# Minibinder variants against a Serratia type 1 fimbrial protein

The target was a type 1 fimbrial protein from Serratia, with the sequence: MKHHPLVCVLGMLTVLSTTSALAEKDNLRFRGALVAEPCVIAPGDEEVQLAFGVIVDKYLYQNVRTVGMPFELRLAQCDLSLAKSISVTFTTSEESRELPGLLVPVGNAKGIAIGLETASGQTIKLDKASELYPLTQGSNVIHLKAYVQVEPLALANRSVVLGAFTAVSTFRLTYE

The starting minibinder, 68 residues long, had the sequence: GEEEAREKALERLEQAEEKYAGNNPPMMKILKWYRDRFEEVGESDESSEEKIKKYEDMIELYEKLLAV

Here is the predicted structure of the unmutated complex.
Amino acid sequence: MKHHPLVCVLGMLTVLSTTSALAEKDNLRFRGALVAEPCVIAPGDEEVQLAFGVIVDKYLYQNVRTVGMPFELRLAQCDLSLAKSISVTFTTSEESRELPGLLVPVGNAKGIAIGLETASGQTIKLDKASELYPLTQGSNVIHLKAYVQVEPLALANRSVVLGAFTAVSTFRLTYE
Amino acid sequence: GEEEAREKALERLEQAEEKYAGNNPPMMKILKWYRDRFEEVGESDESSEEKIKKYEDMIELYEKLLAV
């Protein structure tokens, strides 16, 4: 058990690497046009991760929803020669059946849903392009808010289940 | 068809508004949100089939609220 088969493994990897390089001869890709992105989004920023802290069920029964929690979409290196405005579409894997357009949280909480709104409080509908945001050259920030809302059946039955939860939404940008 | 579904959805919405009026102000806020959504469906450019599905979903929810 003191033997080191590492030398044999390295030799086999070298042979496989050589074989892989030769096998890629047939993998030819042609692109007829260069596509330039008007703005840059850092890797991972395509997904919005929301954390709401502690929410009390009695607050939701009394007020329906929480105050909007601010968040931002960051756009870098925007080039106005390529686009002058942008719209955003938010998507999710699961939308609330009782509150269409709101996200279903992941975790232990039940009877609630997550809404998105503009900085001014206008509802953002899932799977629909937002209003157009004018761009400036270079860096741009889109200011948004998220909130927690009680679903009507849970409100009527006072049956919200509290617990840890997260909500995940991806966004897609469309330039004009 | 679409007009029948719309009229039934409106009827159930009005019944829910009547049930919760004066005794559940938070629910009345949610029902106002549903009334706005009901009006948006009627004004939308969606096909009759899509509108009917939305009205039927609304009816199902309102009937559950009425049964509470």

All structures, and the effect of every substitution, were inferred from computational predictions rather than measured.

(1) The predicted outcome of K29->I/W33->Y for engagement of the target was essentially no change. Both positions lay on the binder's second helix. I29 rested against target V64 just as the lysine had, suggesting that this contact needed no charge. W33 had covered target L99 and P100, whereas the smaller tyrosine only grazed target K125. The contacts did not explain why that loss went unpenalized. The starting design remained the parent sequence.

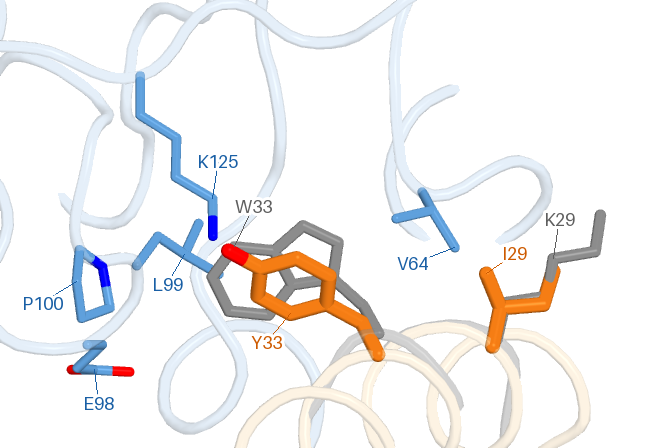
K29->I/W33->Y near target V64, L99, P100 and K125, with old side chains in gray, new ones in orange and target residues in blue. Only one of the repeated predictions is pictured each time, with dashes for its possible hydrogen bonds; the description keeps to bonds found in a majority of the models.

(2) The Y20->Q/K29->N variant was predicted to bind worse than the parent sequence. Y20, on the first helix, had brushed target A156, and K29 had leaned on target V64, but neither replacement kept a steady contact. Binder L61 also came away from target P152. Asparagine may have been too short and polar to cover V64 as lysine and isoleucine did, though its effect could not be separated from that of Q20. Neither substitution was kept.

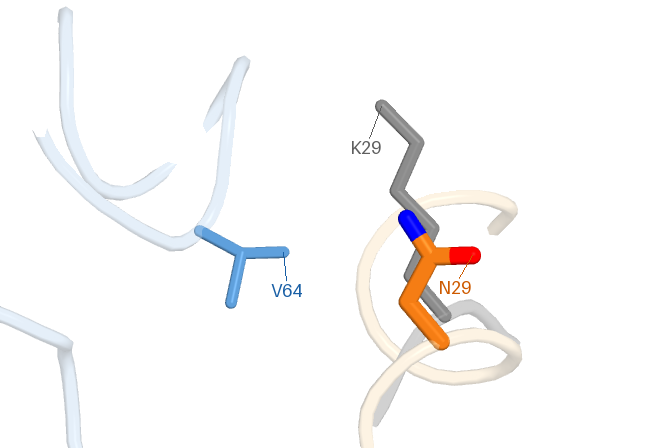
K29->N beside target V64.

(3) Modelling placed R37->M above the parent sequence. On the second helix, arginine had made only glancing contact with target P100, while methionine settled against it. A salt bridge also appeared between binder D57 and target R97. A flexible, nonpolar side chain probably suited the proline ring better than a charged one, and removing a positive charge near target K125 may have helped too. This variant became the parent sequence.

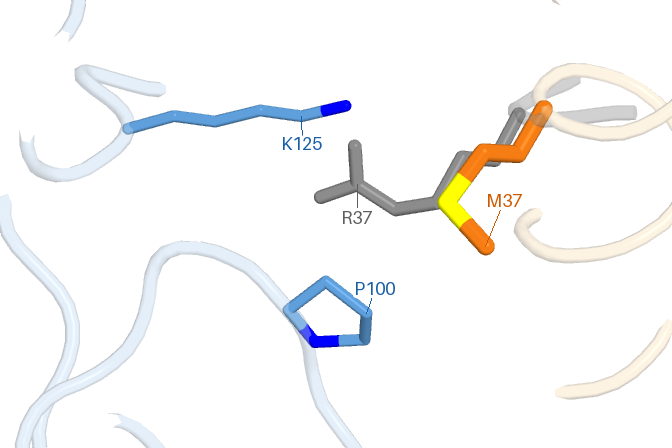
R37->M with target P100 and K125.

(4) With I30->L, predicted affinity for the target was similar to that of the parent sequence. Isoleucine, on the second helix, sat against target V64 and P152. Leucine kept both contacts and also reached target L155. The two side chains have the same size and much the same hydrophobicity, so this nonpolar patch appeared to accept either branching pattern. I30 stayed.

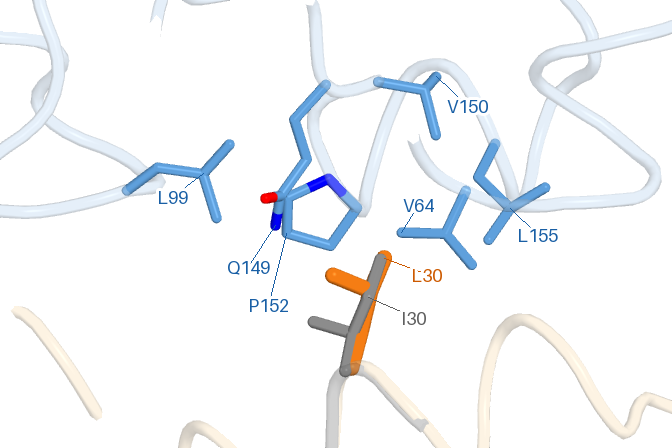
I30->L among target V64, L99, P152 and L155.

(5) With L65->V in place, the binder's hold on the target was expected to loosen. L65, on the third helix, had nestled against target P152 and L153, which the shorter valine hardly reached. Binder L61 lost P152 as well, and binder D57 and E60 lost their salt bridges to target R97. New contacts from binder W33 to target L102 and from binder E40 to target K128 did not compensate. Position 65 seemed to need reach as well as hydrophobicity, and leucine was retained.

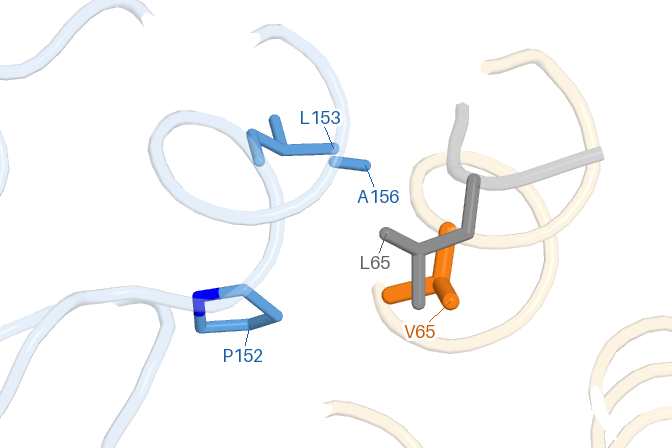
L65->V facing target P152, L153 and A156.

(6) The computed outcome of Y34->L was an improvement in target engagement. This second-helix tyrosine had hydrogen-bonded to the backbone of target E98 and pressed on target P152, whereas leucine only skimmed E98, L99 and P152. Its neighbors gained contacts, however: binder W33 with target L102, and binder M37 with target K125. Leucine's own contacts did not explain the result, but removing the bulky ring may have let the helix seat better. Y34->L joined R37->M in the parent sequence.

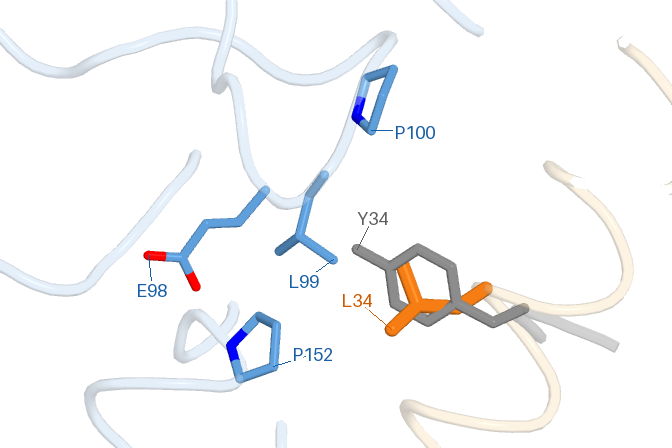
Y34->L near target E98, L99, P100 and P152.

(7) The I30->Y variant was predicted to bind far worse. In the current parent sequence, isoleucine touched target V64, P152 and L155. Tyrosine kept all of these, added target L99 and E151, and hydrogen-bonded to target Q149 and the backbone of V150. Around it, though, binder P26, M27 and K29 lost their respective contacts with target L155, P152 and V64. The ring was probably too large for a site that accepted isoleucine and leucine, gaining its own contacts by wedging the start of the helix away. It was not kept.

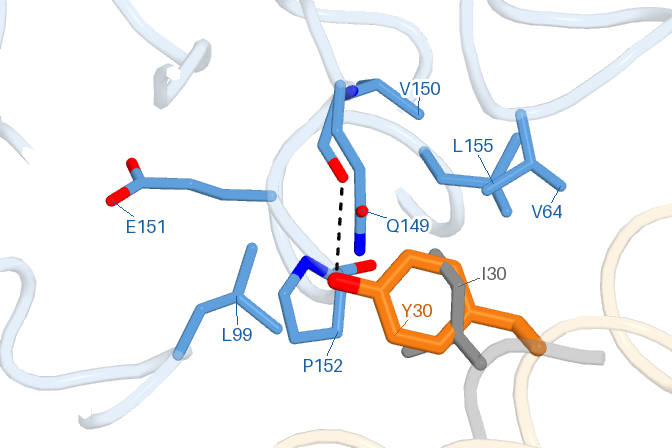
I30->Y among target V64, L99, Q149, V150, E151, P152 and L155.

(8) The prediction for E40->Q/K64->Y put it far below the parent sequence. E40, on the second helix, had formed a salt bridge with target K125, which neutral glutamine merely brushed. On the third helix, Y64 lay against target L153 as the lysine had, while binder V68 lost target A156. Either the missing charge pair or the added bulk near the binder's end could have been responsible, and both substitutions were dropped.

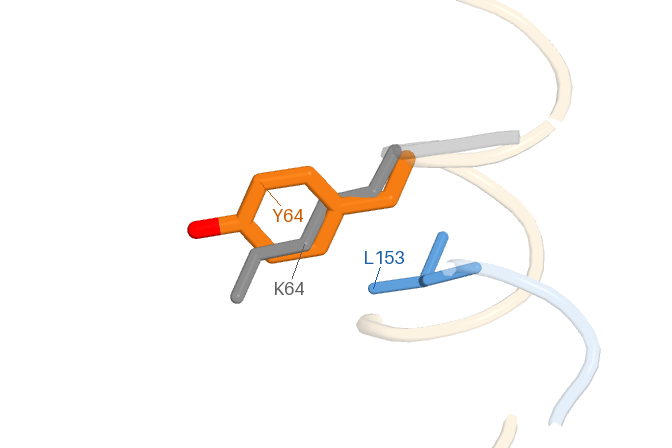
K64->Y beside target L153.

(9) For E40->D, modelled affinity was about the same as for the parent sequence. Aspartate is one carbon shorter than glutamate, yet it preserved the salt bridge to target K125. The flexible lysine could presumably meet either acid, making exact length unimportant here. The parent sequence kept E40.

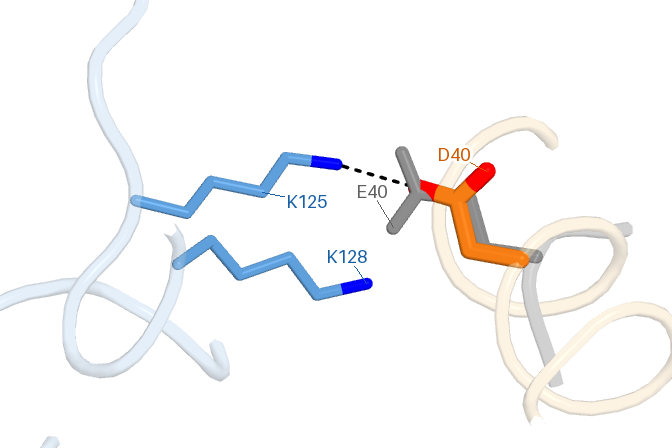
E40->D with target K125 and K128.

(10) Given E60->A/L65->R, the binder's grip was predicted to weaken sharply. Both positions were on the third helix, where E60 had paired with target R97 and L65 had covered target P152 and L153. The variant could not be placed reliably on the target, so its new contacts were unknown. Removing a salt bridge and putting a charge against a nonpolar patch were both plausible causes, which this pair alone could not distinguish. Neither substitution was carried forward.

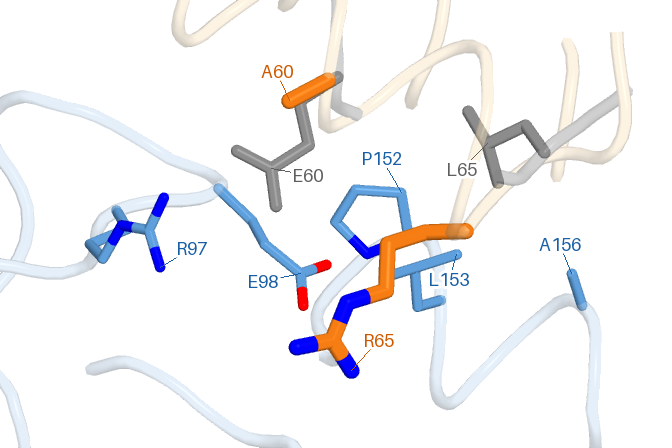
E60->A/L65->R laid onto the parent sequence's pose, near target R97, E98, P152 and L153.

(11) The predicted outcome of L61->F was a large loss of engagement. Phenylalanine met the same target residues as this third-helix leucine, namely E98, P152 and L153, but the salt bridge from binder E60 to target R97 disappeared. The contacts explained little of so large a drop. The rigid, wider ring may have fitted poorly and shifted the helix. L61 was retained.

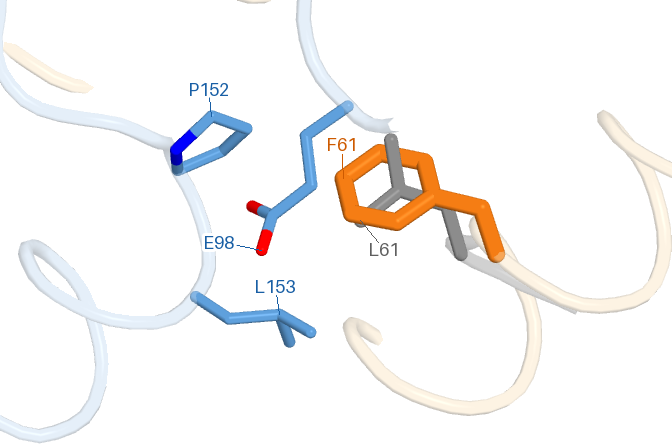
L61->F against target E98, P152 and L153.

(12) The variant with L65->R alone was modelled as binding far worse. Leucine's contacts with target P152 and L153 again gave way to a complex with no dependable arrangement. Because binder E60 was intact this time, arginine at 65 was sufficient for a large predicted loss, and the cost of E60->A remained unknown. A charged group is expensive to take out of water, and proline and leucine probably offered it little in return. The parent sequence was unchanged.

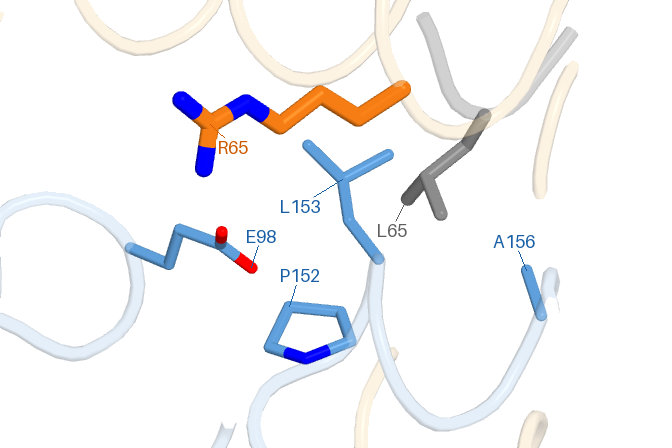
L65->R laid onto the parent sequence's pose, near target E98, P152, L153 and A156.

(13) Computation ranked M27->Q/L61->I below the parent sequence. M27, early in the second helix, had lain across target P152, L155 and A156. Glutamine kept the latter two and traded nonpolar contact with P152 for a hydrogen bond to its backbone. I61 held on to target E98 but lost P152 and L153. Elsewhere, binder I30 and L34 gained target V150 and P152 respectively, binder W33 lost target P100, and binder K64 came close to the like-charged target R97. Poorer nonpolar coverage by positions 27 and 61 was a plausible cause, but neither substitution could be singled out, and neither was kept.

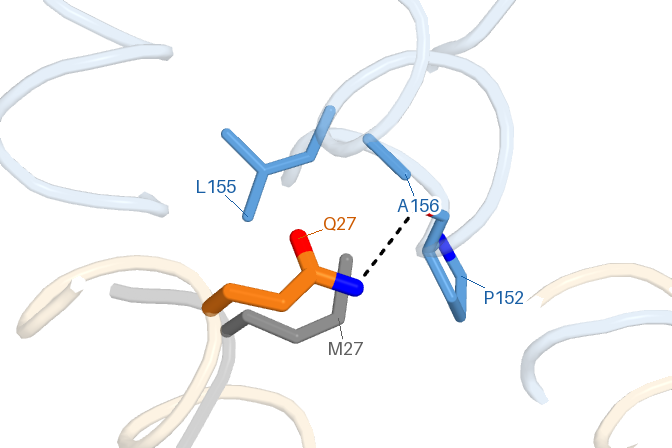
M27->Q with target P152, L155 and A156.

(14) With W33->Y/M37->Y, predicted affinity was higher than for the parent sequence. Tryptophan had covered target L99, P100 and L102. Y33 kept L99 and L102, added target K125 and hydrogen-bonded to the backbone of P100. Y37 rested on P100 but gave up methionine's contact with K125. Aromatic rings often pair well with proline, and tyrosine adds a hydroxyl that suits exposed loop backbone. Y33 had made little contact in the first variant, so its fit seemed to depend on its neighbors, and the credit belonged to the pair. Both entered the parent sequence.

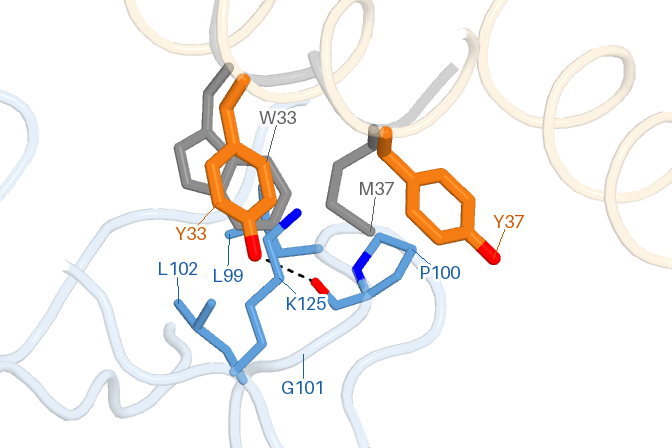
W33->Y/M37->Y along target L99, P100, G101, L102 and K125.

(15) With N24->S present, the binder's hold was expected to stay about the same. Asparagine, in the loop before the second helix, had only grazed target L155, and serine made no lasting contact. Exchanging small polar residues at the rim of the interface apparently mattered little. N24 remained.

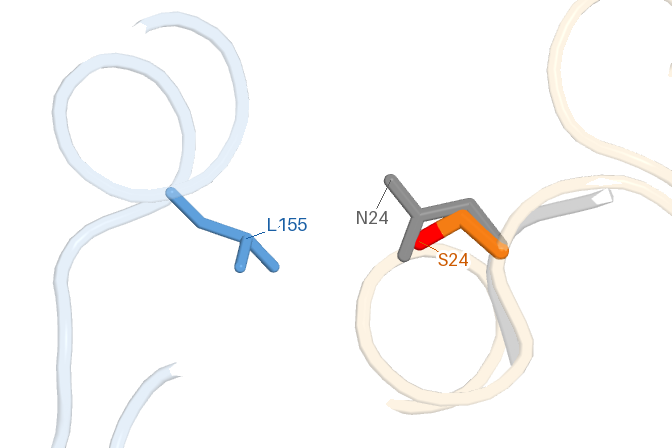
N24->S near target L155.

(16) The modelled outcome of L65->Y was no real change in engagement. Tyrosine preserved leucine's contacts with target P152 and L153, and it both touched and hydrogen-bonded to target E98. Binder L61, however, lost P152 and L153 and, along with binder D57, came to lie against target R97. Binder K64 also approached that positive charge. Unlike valine or arginine, tyrosine seemed able to cover the nonpolar patch, but its gains may have been offset by the changes around it. L65 stayed.

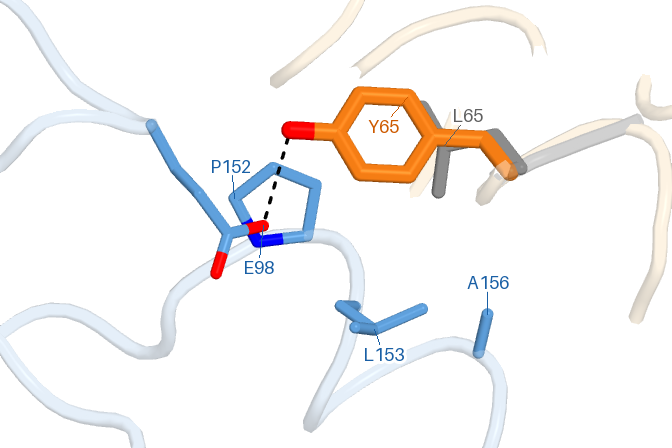
L65->Y with target E98, P152, L153 and A156.

The best design overall was variant 14, which differed from the start by W33->Y/Y34->L/R37->Y. It was predicted to bind far better than the starting design, with a confidently modelled interface.

Its sequence was: GEEEAREKALERLEQAEEKYAGNNPPMMKILKYLRDYFEEVGESDESSEEKIKKYEDMIELYEKLLAV

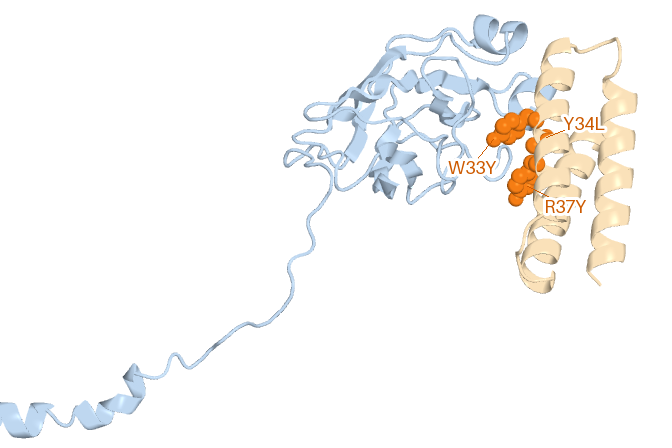
The whole final complex, with the target in pale blue, the binder in pale orange and the side chains of W33->Y/Y34->L/R37->Y as orange spheres.

Against this target, the predictions favored closely fitted nonpolar side chains over target V64, P152, L153, L155 and A156. Binder M27, I30, L61 and L65 carried that patch, with P26, K29, K64 and V68 around its edge. Position 30 accepted isoleucine or leucine, position 61 did best with leucine, and position 65 accepted leucine or tyrosine. Along the target loop from L99 to L102, they favored tyrosines together at binder positions 33 and 37, with the smaller leucine at 34. Acids completed the best interface: binder D57 and E60 faced target R97, and E40 faced target K125 and K128, with aspartate serving about as well at 40.

The predictions argued against tyrosine at 30, phenylalanine at 61, and a short or positively charged side chain at 65. Removing the acids, or putting glutamine at 27 or asparagine at 29, also looked risky, though that evidence came only from paired substitutions. Above all, extra contacts from one side chain brought no predicted benefit when they cost neighboring residues their place on the nonpolar patch.